Our target is a phosphotyrosine protein phosphatase I domain-containing protein from Thermoplasmata.

Here is the target sequence, which may cover just one domain: MAKKSAKKMRVLFVDEKNDTTSQLAEHYANSLFGDRCEAFSAGPKHDIVDCEMISVAYMSGEDLRKQVSKDFKDEYGLLPRDGEFDYVVFLLKSVYDEWAPRTPWQGRQILADLGGIKDYEYTDDKELMEAYQMLMAKVRGWVSDNIGDAERLKAAVSA

And here is the minibinder we started from: MSFESLSFSQQRLIIFLMIVAELIDELENNGDPNLTPKAREYVAERYIEEFEYVAERLEKELKQ

The predicted pose of the binder on its target:
Amino acid sequence: MAKKSAKKMRVLFVDEKNDTTSQLAEHYANSLFGDRCEAFSAGPKHDIVDCEMISVAYMSGEDLRKQVSKDFKDEYGLLPRDGEFDYVVFLLKSVYDEWAPRTPWQGRQILADLGGIKDYEYTDDKELMEAYQMLMAKVRGWVSDNIGDAERLKAAVSA
Amino acid sequence: MSFESLSFSQQRLIIFLMIVAELIDELENNGDPNLTPKAREYVAERYIEEFEYVAERLEKELKQ
């Protein structure tokens, strides 16, 4: 490892639409480990960033309003032009199964099937907020455990 | 000033409306300079749809 060159580890987080879970993973990786990690996110599709997620995060003191949903074409030019990452982390099993063999992004691949907000049930605004908070805690926990531990991250690489 | 006296649901809907309105305003007036015309059109349509959805939820809350 070339510690003197101080090159940041590049991580791409991938889910279906880059609107919720992958945006959270990017945010936590950059906010918690930005001194040694440069995180990005994308999906095979894009939409807009989940406004409910932005609202819930805002109420807890986190500002996700500048986040941008991107697909693999990267029409916004927000991903590294060389397409090279140290790791590509798939956050949804279905996306991994379809896209890991054909992803345009280079890097060691990890399946971290964290799911998304659709895995949670809620009947009112309080339960909705709690569902987002649970997803946020799940994603933050994975990022803390794996992005924060180089040996654990290497061990997570898929076959 | 009366925000703290509102119900939890009312507070959340107001914050949601502010966030969506700010996203629309940023797109229209000082939008991300990296957006292509095609991307801007798509994002504008989707944010307007989300704003209308939130407005319907607020109307329901007000009719309680």

Every structure and every verdict on binding here came from a computed prediction, and none from a measurement.

Let's begin with I19V, in the binder's first helix, where the isoleucine lay against the target's I54, S55 and Y58. Predicted affinity increased greatly, and this variant became the current lead. The valine kept Y58, left the other two and met the target's R65. Valine is one carbon smaller, so perhaps it let the helix settle more comfortably on this surface.

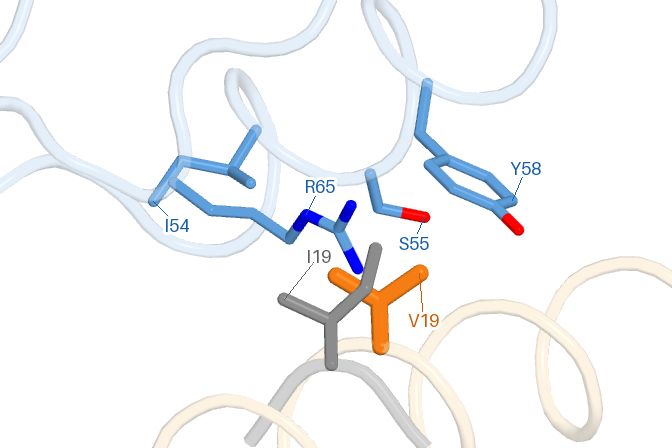
I19V is shown near target residues I54, S55, Y58 and R65, with the old side chain gray, the new one orange and the target's residues blue. Each close-up shows one of several predicted models, with close polar atoms joined by dashes; the text follows the consensus of the predictions, so the two can differ.

Next came R46L, in the second helix. The arginine formed a salt bridge with the target's D47 and rested against I48. The result was a large decrease in predicted affinity, and the arginine stayed. The binder could not be placed reliably, so we have no new contacts to examine. Leucine cannot pair with an aspartate, which suggests that the salt bridge mattered.

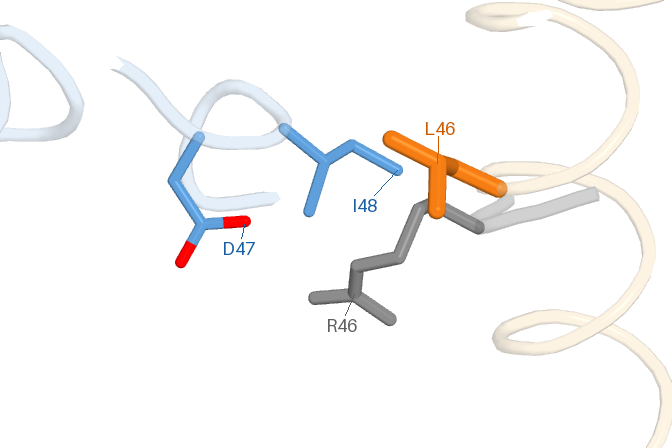
R46L is shown with the target's D47 and I48.

Back in the first helix, R12M replaced an arginine that made salt bridges to the target's E52 and D125 and also touched M59. Predicted affinity decreased, and the replacement was dropped. Methionine kept only the contact with M59. It could imitate the arginine's nonpolar stem, but presumably had little to offer the acidic residues.

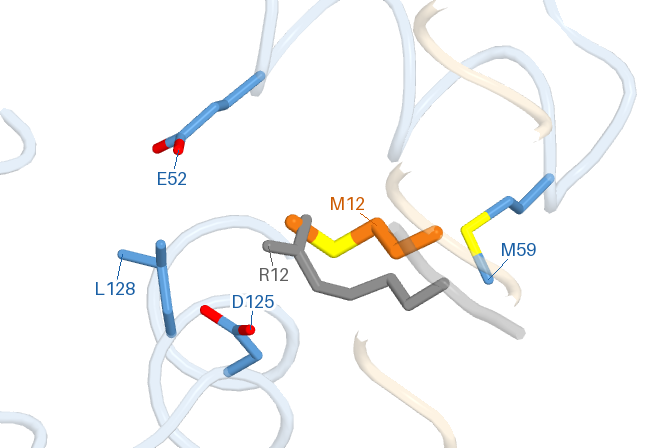
R12M is shown with the target's E52, M59, D125 and L128.

Now take a pair, S9T/D32F. The serine, in the first helix, hydrogen-bonded to the target's D125, while the aspartate, in the loop between the helices, only grazed the target's V68. Here predicted affinity increased, and both replacements joined I19V in the current lead. Threonine preserved the hydrogen bond, and phenylalanine settled against the target's K66 and V68. Elsewhere a few contacts went, but the binder's L35 reached the target's V68 and L78, and its Y47 hydrogen-bonded to the target's backbone at V49. Better nonpolar packing around the loop is a plausible reason, though neither replacement was tested alone.

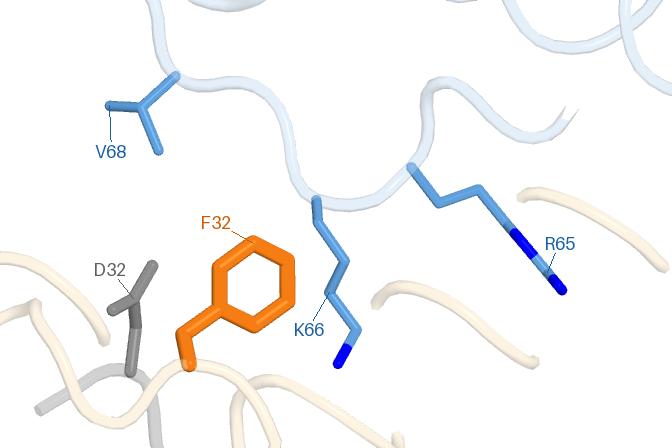
D32F is shown with the target's R65, K66 and V68.

F32M/R46L changed that same phenylalanine, on the target's K66 and V68, along with the arginine paired with D47. Predicted affinity decreased sharply, leaving the current lead in place. No dependable arrangement of the complex emerged. Since R46L had done as much by itself, we learned little about methionine at position 32.

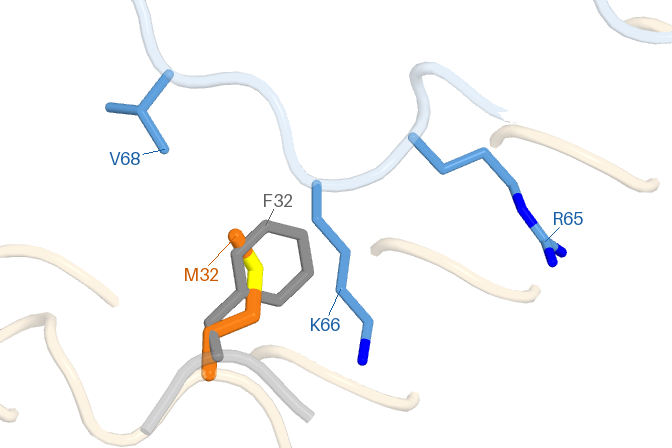
F32M is shown with the target's R65, K66 and V68.

What about R46K, which put a different positive side chain where arginine met the target's D47 and I48? It brought a large decrease in predicted affinity and was set aside. Lysine still touched I48 but made no salt bridge, and the binder also lost its contacts with the target's L78 and the V49 backbone. Charge alone was apparently not enough. Pairing with D47 may take arginine's longer reach and broad, flat head.

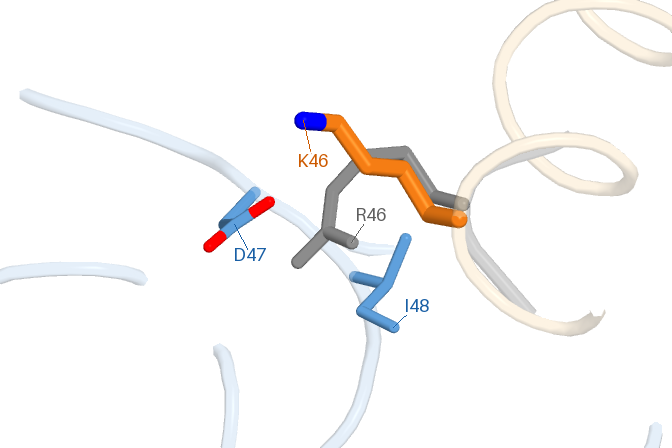
R46K is shown with the target's D47 and I48.

With F8L/R12Q we return to the first helix. The phenylalanine lay across the target's D125, K126 and M129, and the arginine bridged E52 and D125. Predicted affinity decreased steeply, so neither replacement was kept. Leucine found no lasting contact, and glutamine leaned on the target's M59 and M129 with no salt bridges. The hydrogen bonds from the binder's T9 and Y47 disappeared too. Losing the ring and losing the charge could both have contributed.

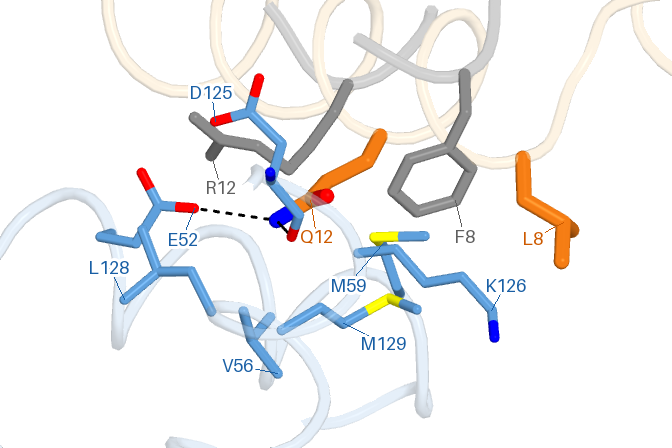
F8L/R12Q is shown with the target's E52, V56, M59, D125, K126, L128 and M129.

F8R then changed only the ring that covered the target's D125, K126 and M129. The current lead survived, because predicted affinity decreased greatly. You might have expected the arginine to pair with D125, but it merely brushed M59 and M129. The binder's R12 picked up extra contacts, while those with the target's L78 and V49 were lost. This patch seems to suit a broad nonpolar face, despite its charged residues.

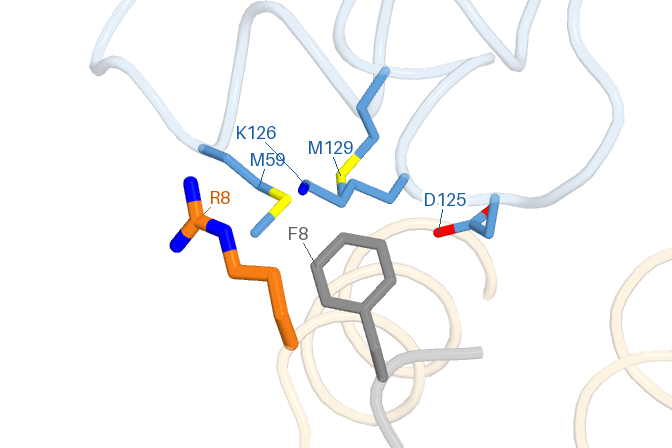
F8R is shown with the target's M59, D125, K126 and M129.

In V19M/G31R, one replacement took the valine that touched the target's Y58 and R65, and the other a loop glycine whose backbone hydrogen-bonded to the target's K66. A large decrease in predicted affinity followed, and the pair was discarded. Methionine lay on I54 and S55, as the original isoleucine had, while arginine held no stable contact and the backbone bond was gone. The longer side chain at 19 may have shifted the helix, or the loop may need glycine's flexibility. This variant cannot separate the two.

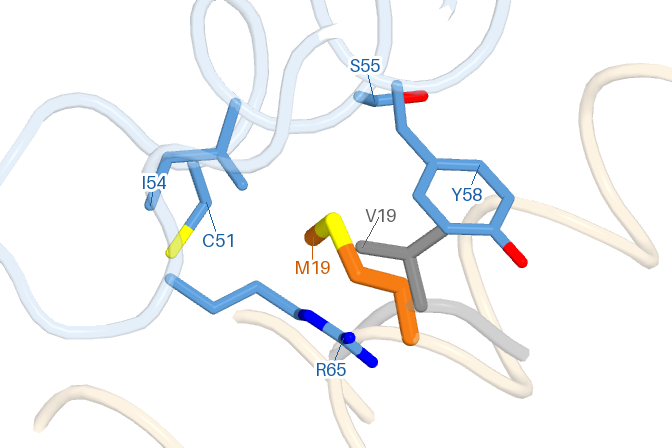
V19M is shown with the target's C51, I54, S55, Y58 and R65.

Further along the loop, L35A replaced a leucine nestled among the target's V68, Y76 and L78. Predicted affinity decreased by a wide margin, and the leucine was retained. Alanine reached only Y76, the binder's F32 came away from the target's K66, and the hydrogen bond to the target's V49 was lost. A methyl group was probably too small to fill this nonpolar patch and steady the loop.

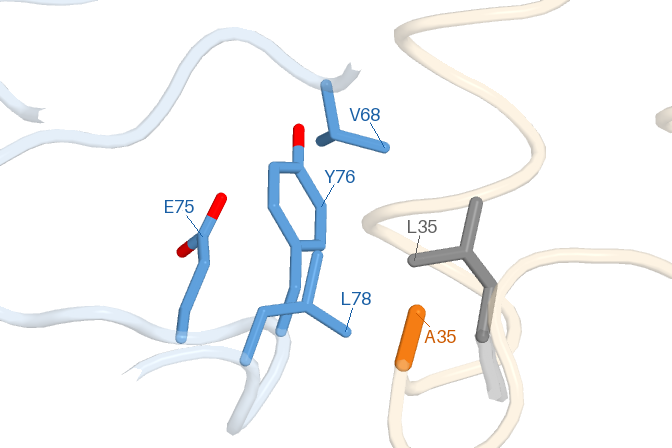
L35A is shown with the target's V68, E75, Y76 and L78.

F16A/R46F involved both helices. The phenylalanine sat on the target's C51, E52 and S55, and the arginine, you'll recall, on D47 and I48. For this variant predicted affinity decreased greatly, and it went no further. The modelling gave no trustworthy placement, so contacts cannot explain the result. Losing R46 had been costly before, and removing the ring at 16 may have added to that.

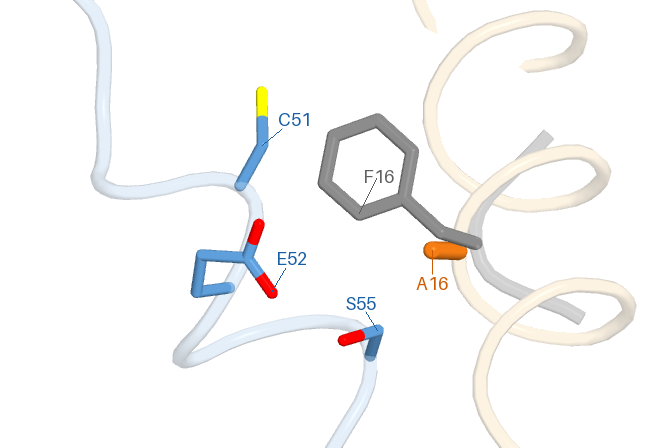
F16A is shown with the target's C51, E52 and S55.

On its own, F16T exchanged the ring on the target's C51, E52 and S55 for a small polar side chain. There was a steep decrease in predicted affinity, so F16 remained. Threonine hydrogen-bonded to S55 but no longer touched C51 or E52, and the binder's L35 slipped off the target's V68 and L78. Even with a new salt bridge from the binder's R57 to E52, the polar gains apparently could not repay the lost packing.

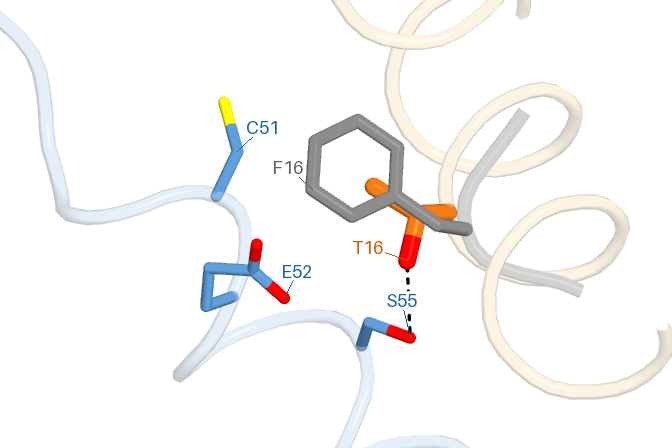
F16T is shown with the target's C51, E52 and S55.

Now consider L23I, in the first helix, where the leucine rested against the target's R65. Predicted affinity increased, making this the current lead. Isoleucine kept R65 and added the target's I54, and the binder's E26 drew against the target's K66. In exchange, the binder's L35 left L78 and its Y42 lost a hydrogen bond to D47. Leucine and isoleucine are the same size, so the gain probably came from shape, with a branch nearer the backbone fitting better.

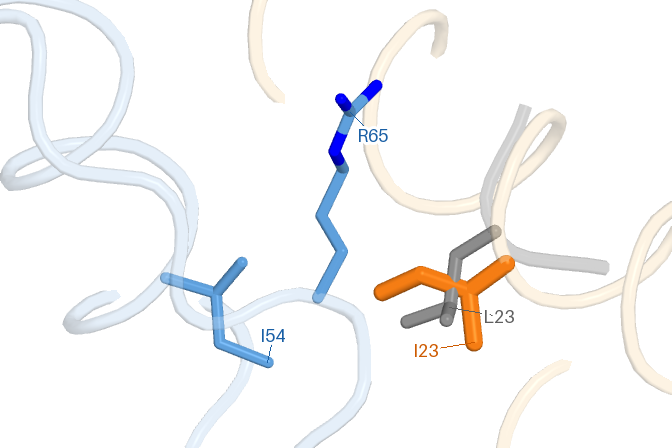
L23I is shown with the target's I54 and R65.

On this new background R46K came up again, with the arginine still engaging the target's D47 and I48. Predicted affinity decreased, though less severely than before, and the current lead stood. Once more lysine kept I48 without the salt bridge, which supports the idea that arginine's geometry matters here.

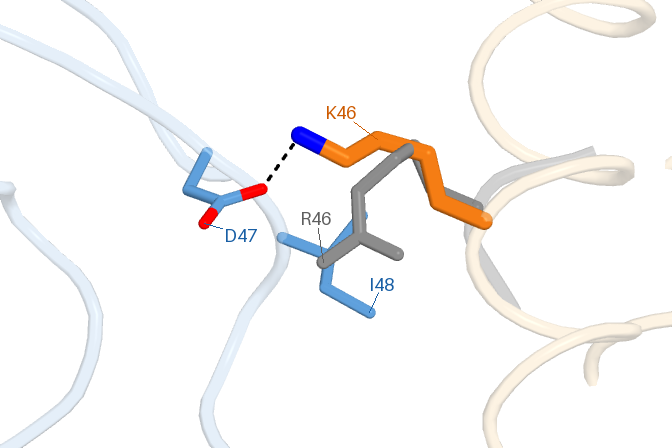
R46K is shown beside target residues D47 and I48.

E26V/A39G replaced a first-helix glutamate that formed a salt bridge with the target's K66, and a second-helix alanine that touched the target's Y76. Together they decreased predicted affinity greatly and were not carried forward. Each new residue only skimmed its former partner. The binder's G31 also lost its backbone bond to K66, although its Y42 regained the target's D47. A looser hold on K66 could be responsible, as could glycine's tendency to destabilize a helix.

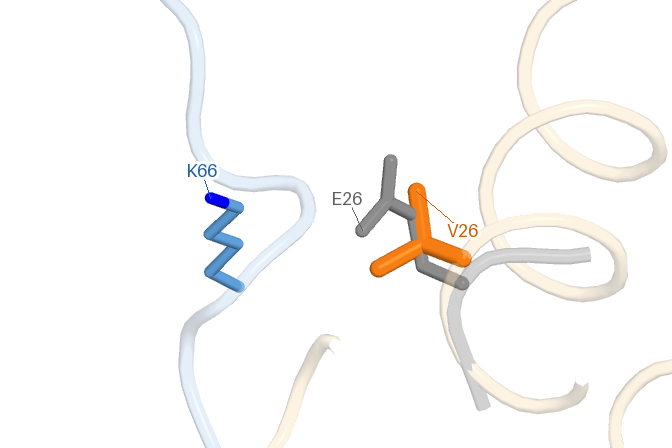
E26V is shown with the target's K66.

E26P/R46F changed the glutamate paired with the target's K66 and the arginine paired with its D47. Predicted affinity showed a large decrease, and the current lead was unchanged. Proline hardly reached K66, and phenylalanine touched only the target's I48, so both salt bridges were gone. Proline may also have distorted the helix, but we cannot divide the loss between the replacements.

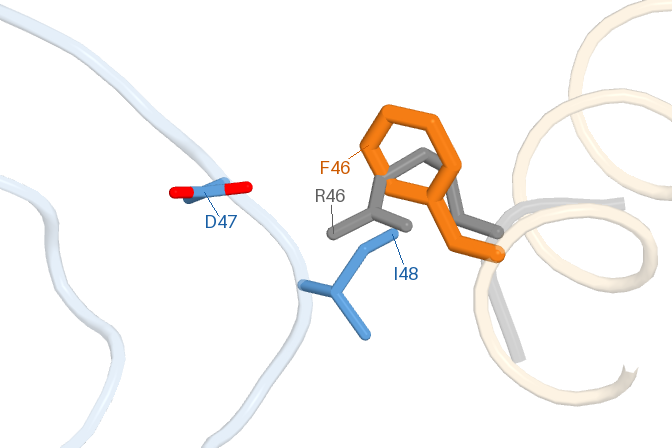
R46F is shown with the target's D47 and I48.

So the best design overall was S9T/I19V/L23I/D32F, with a confidently modelled interface and a large increase in predicted affinity over the start.

Here is its sequence: MSFESLSFTQQRLIIFLMVVAEIIDELENNGFPNLTPKAREYVAERYIEEFEYVAERLEKELKQ

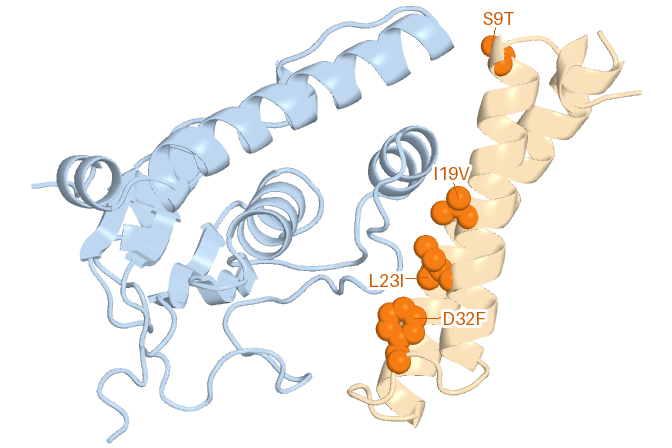
The whole final complex is shown with the target pale blue, the binder pale orange and the side chains that differ from the start as orange spheres.

What, then, does this target want from a binder? The predictions favored arginines facing its acidic residues, with the binder's R46 on D47 and its R12 between E52 and D125. They favored large nonpolar side chains at binder positions 8, 16 and 35: phenylalanine over the target's D125, K126 and M129, another over C51, E52 and S55, and leucine by Y76. In the first helix they preferred side chains branched close to the backbone, with valine at 19 against the target's Y58 and R65, and isoleucine at 23 against I54 and R65.

Less certainly, since these positions changed only in pairs, they favored the binder's E26, G31 and F32 around the target's K66, its T9 hydrogen-bonded to D125, and its A39 against Y76.

As for what to avoid, the predictions went against removing the charge at binder position 12, shrinking the side chains at 16 or 35, and trading the ring at 8 for arginine. They also went against every replacement tried at 46, even lysine, which kept the charge but lost the salt bridge.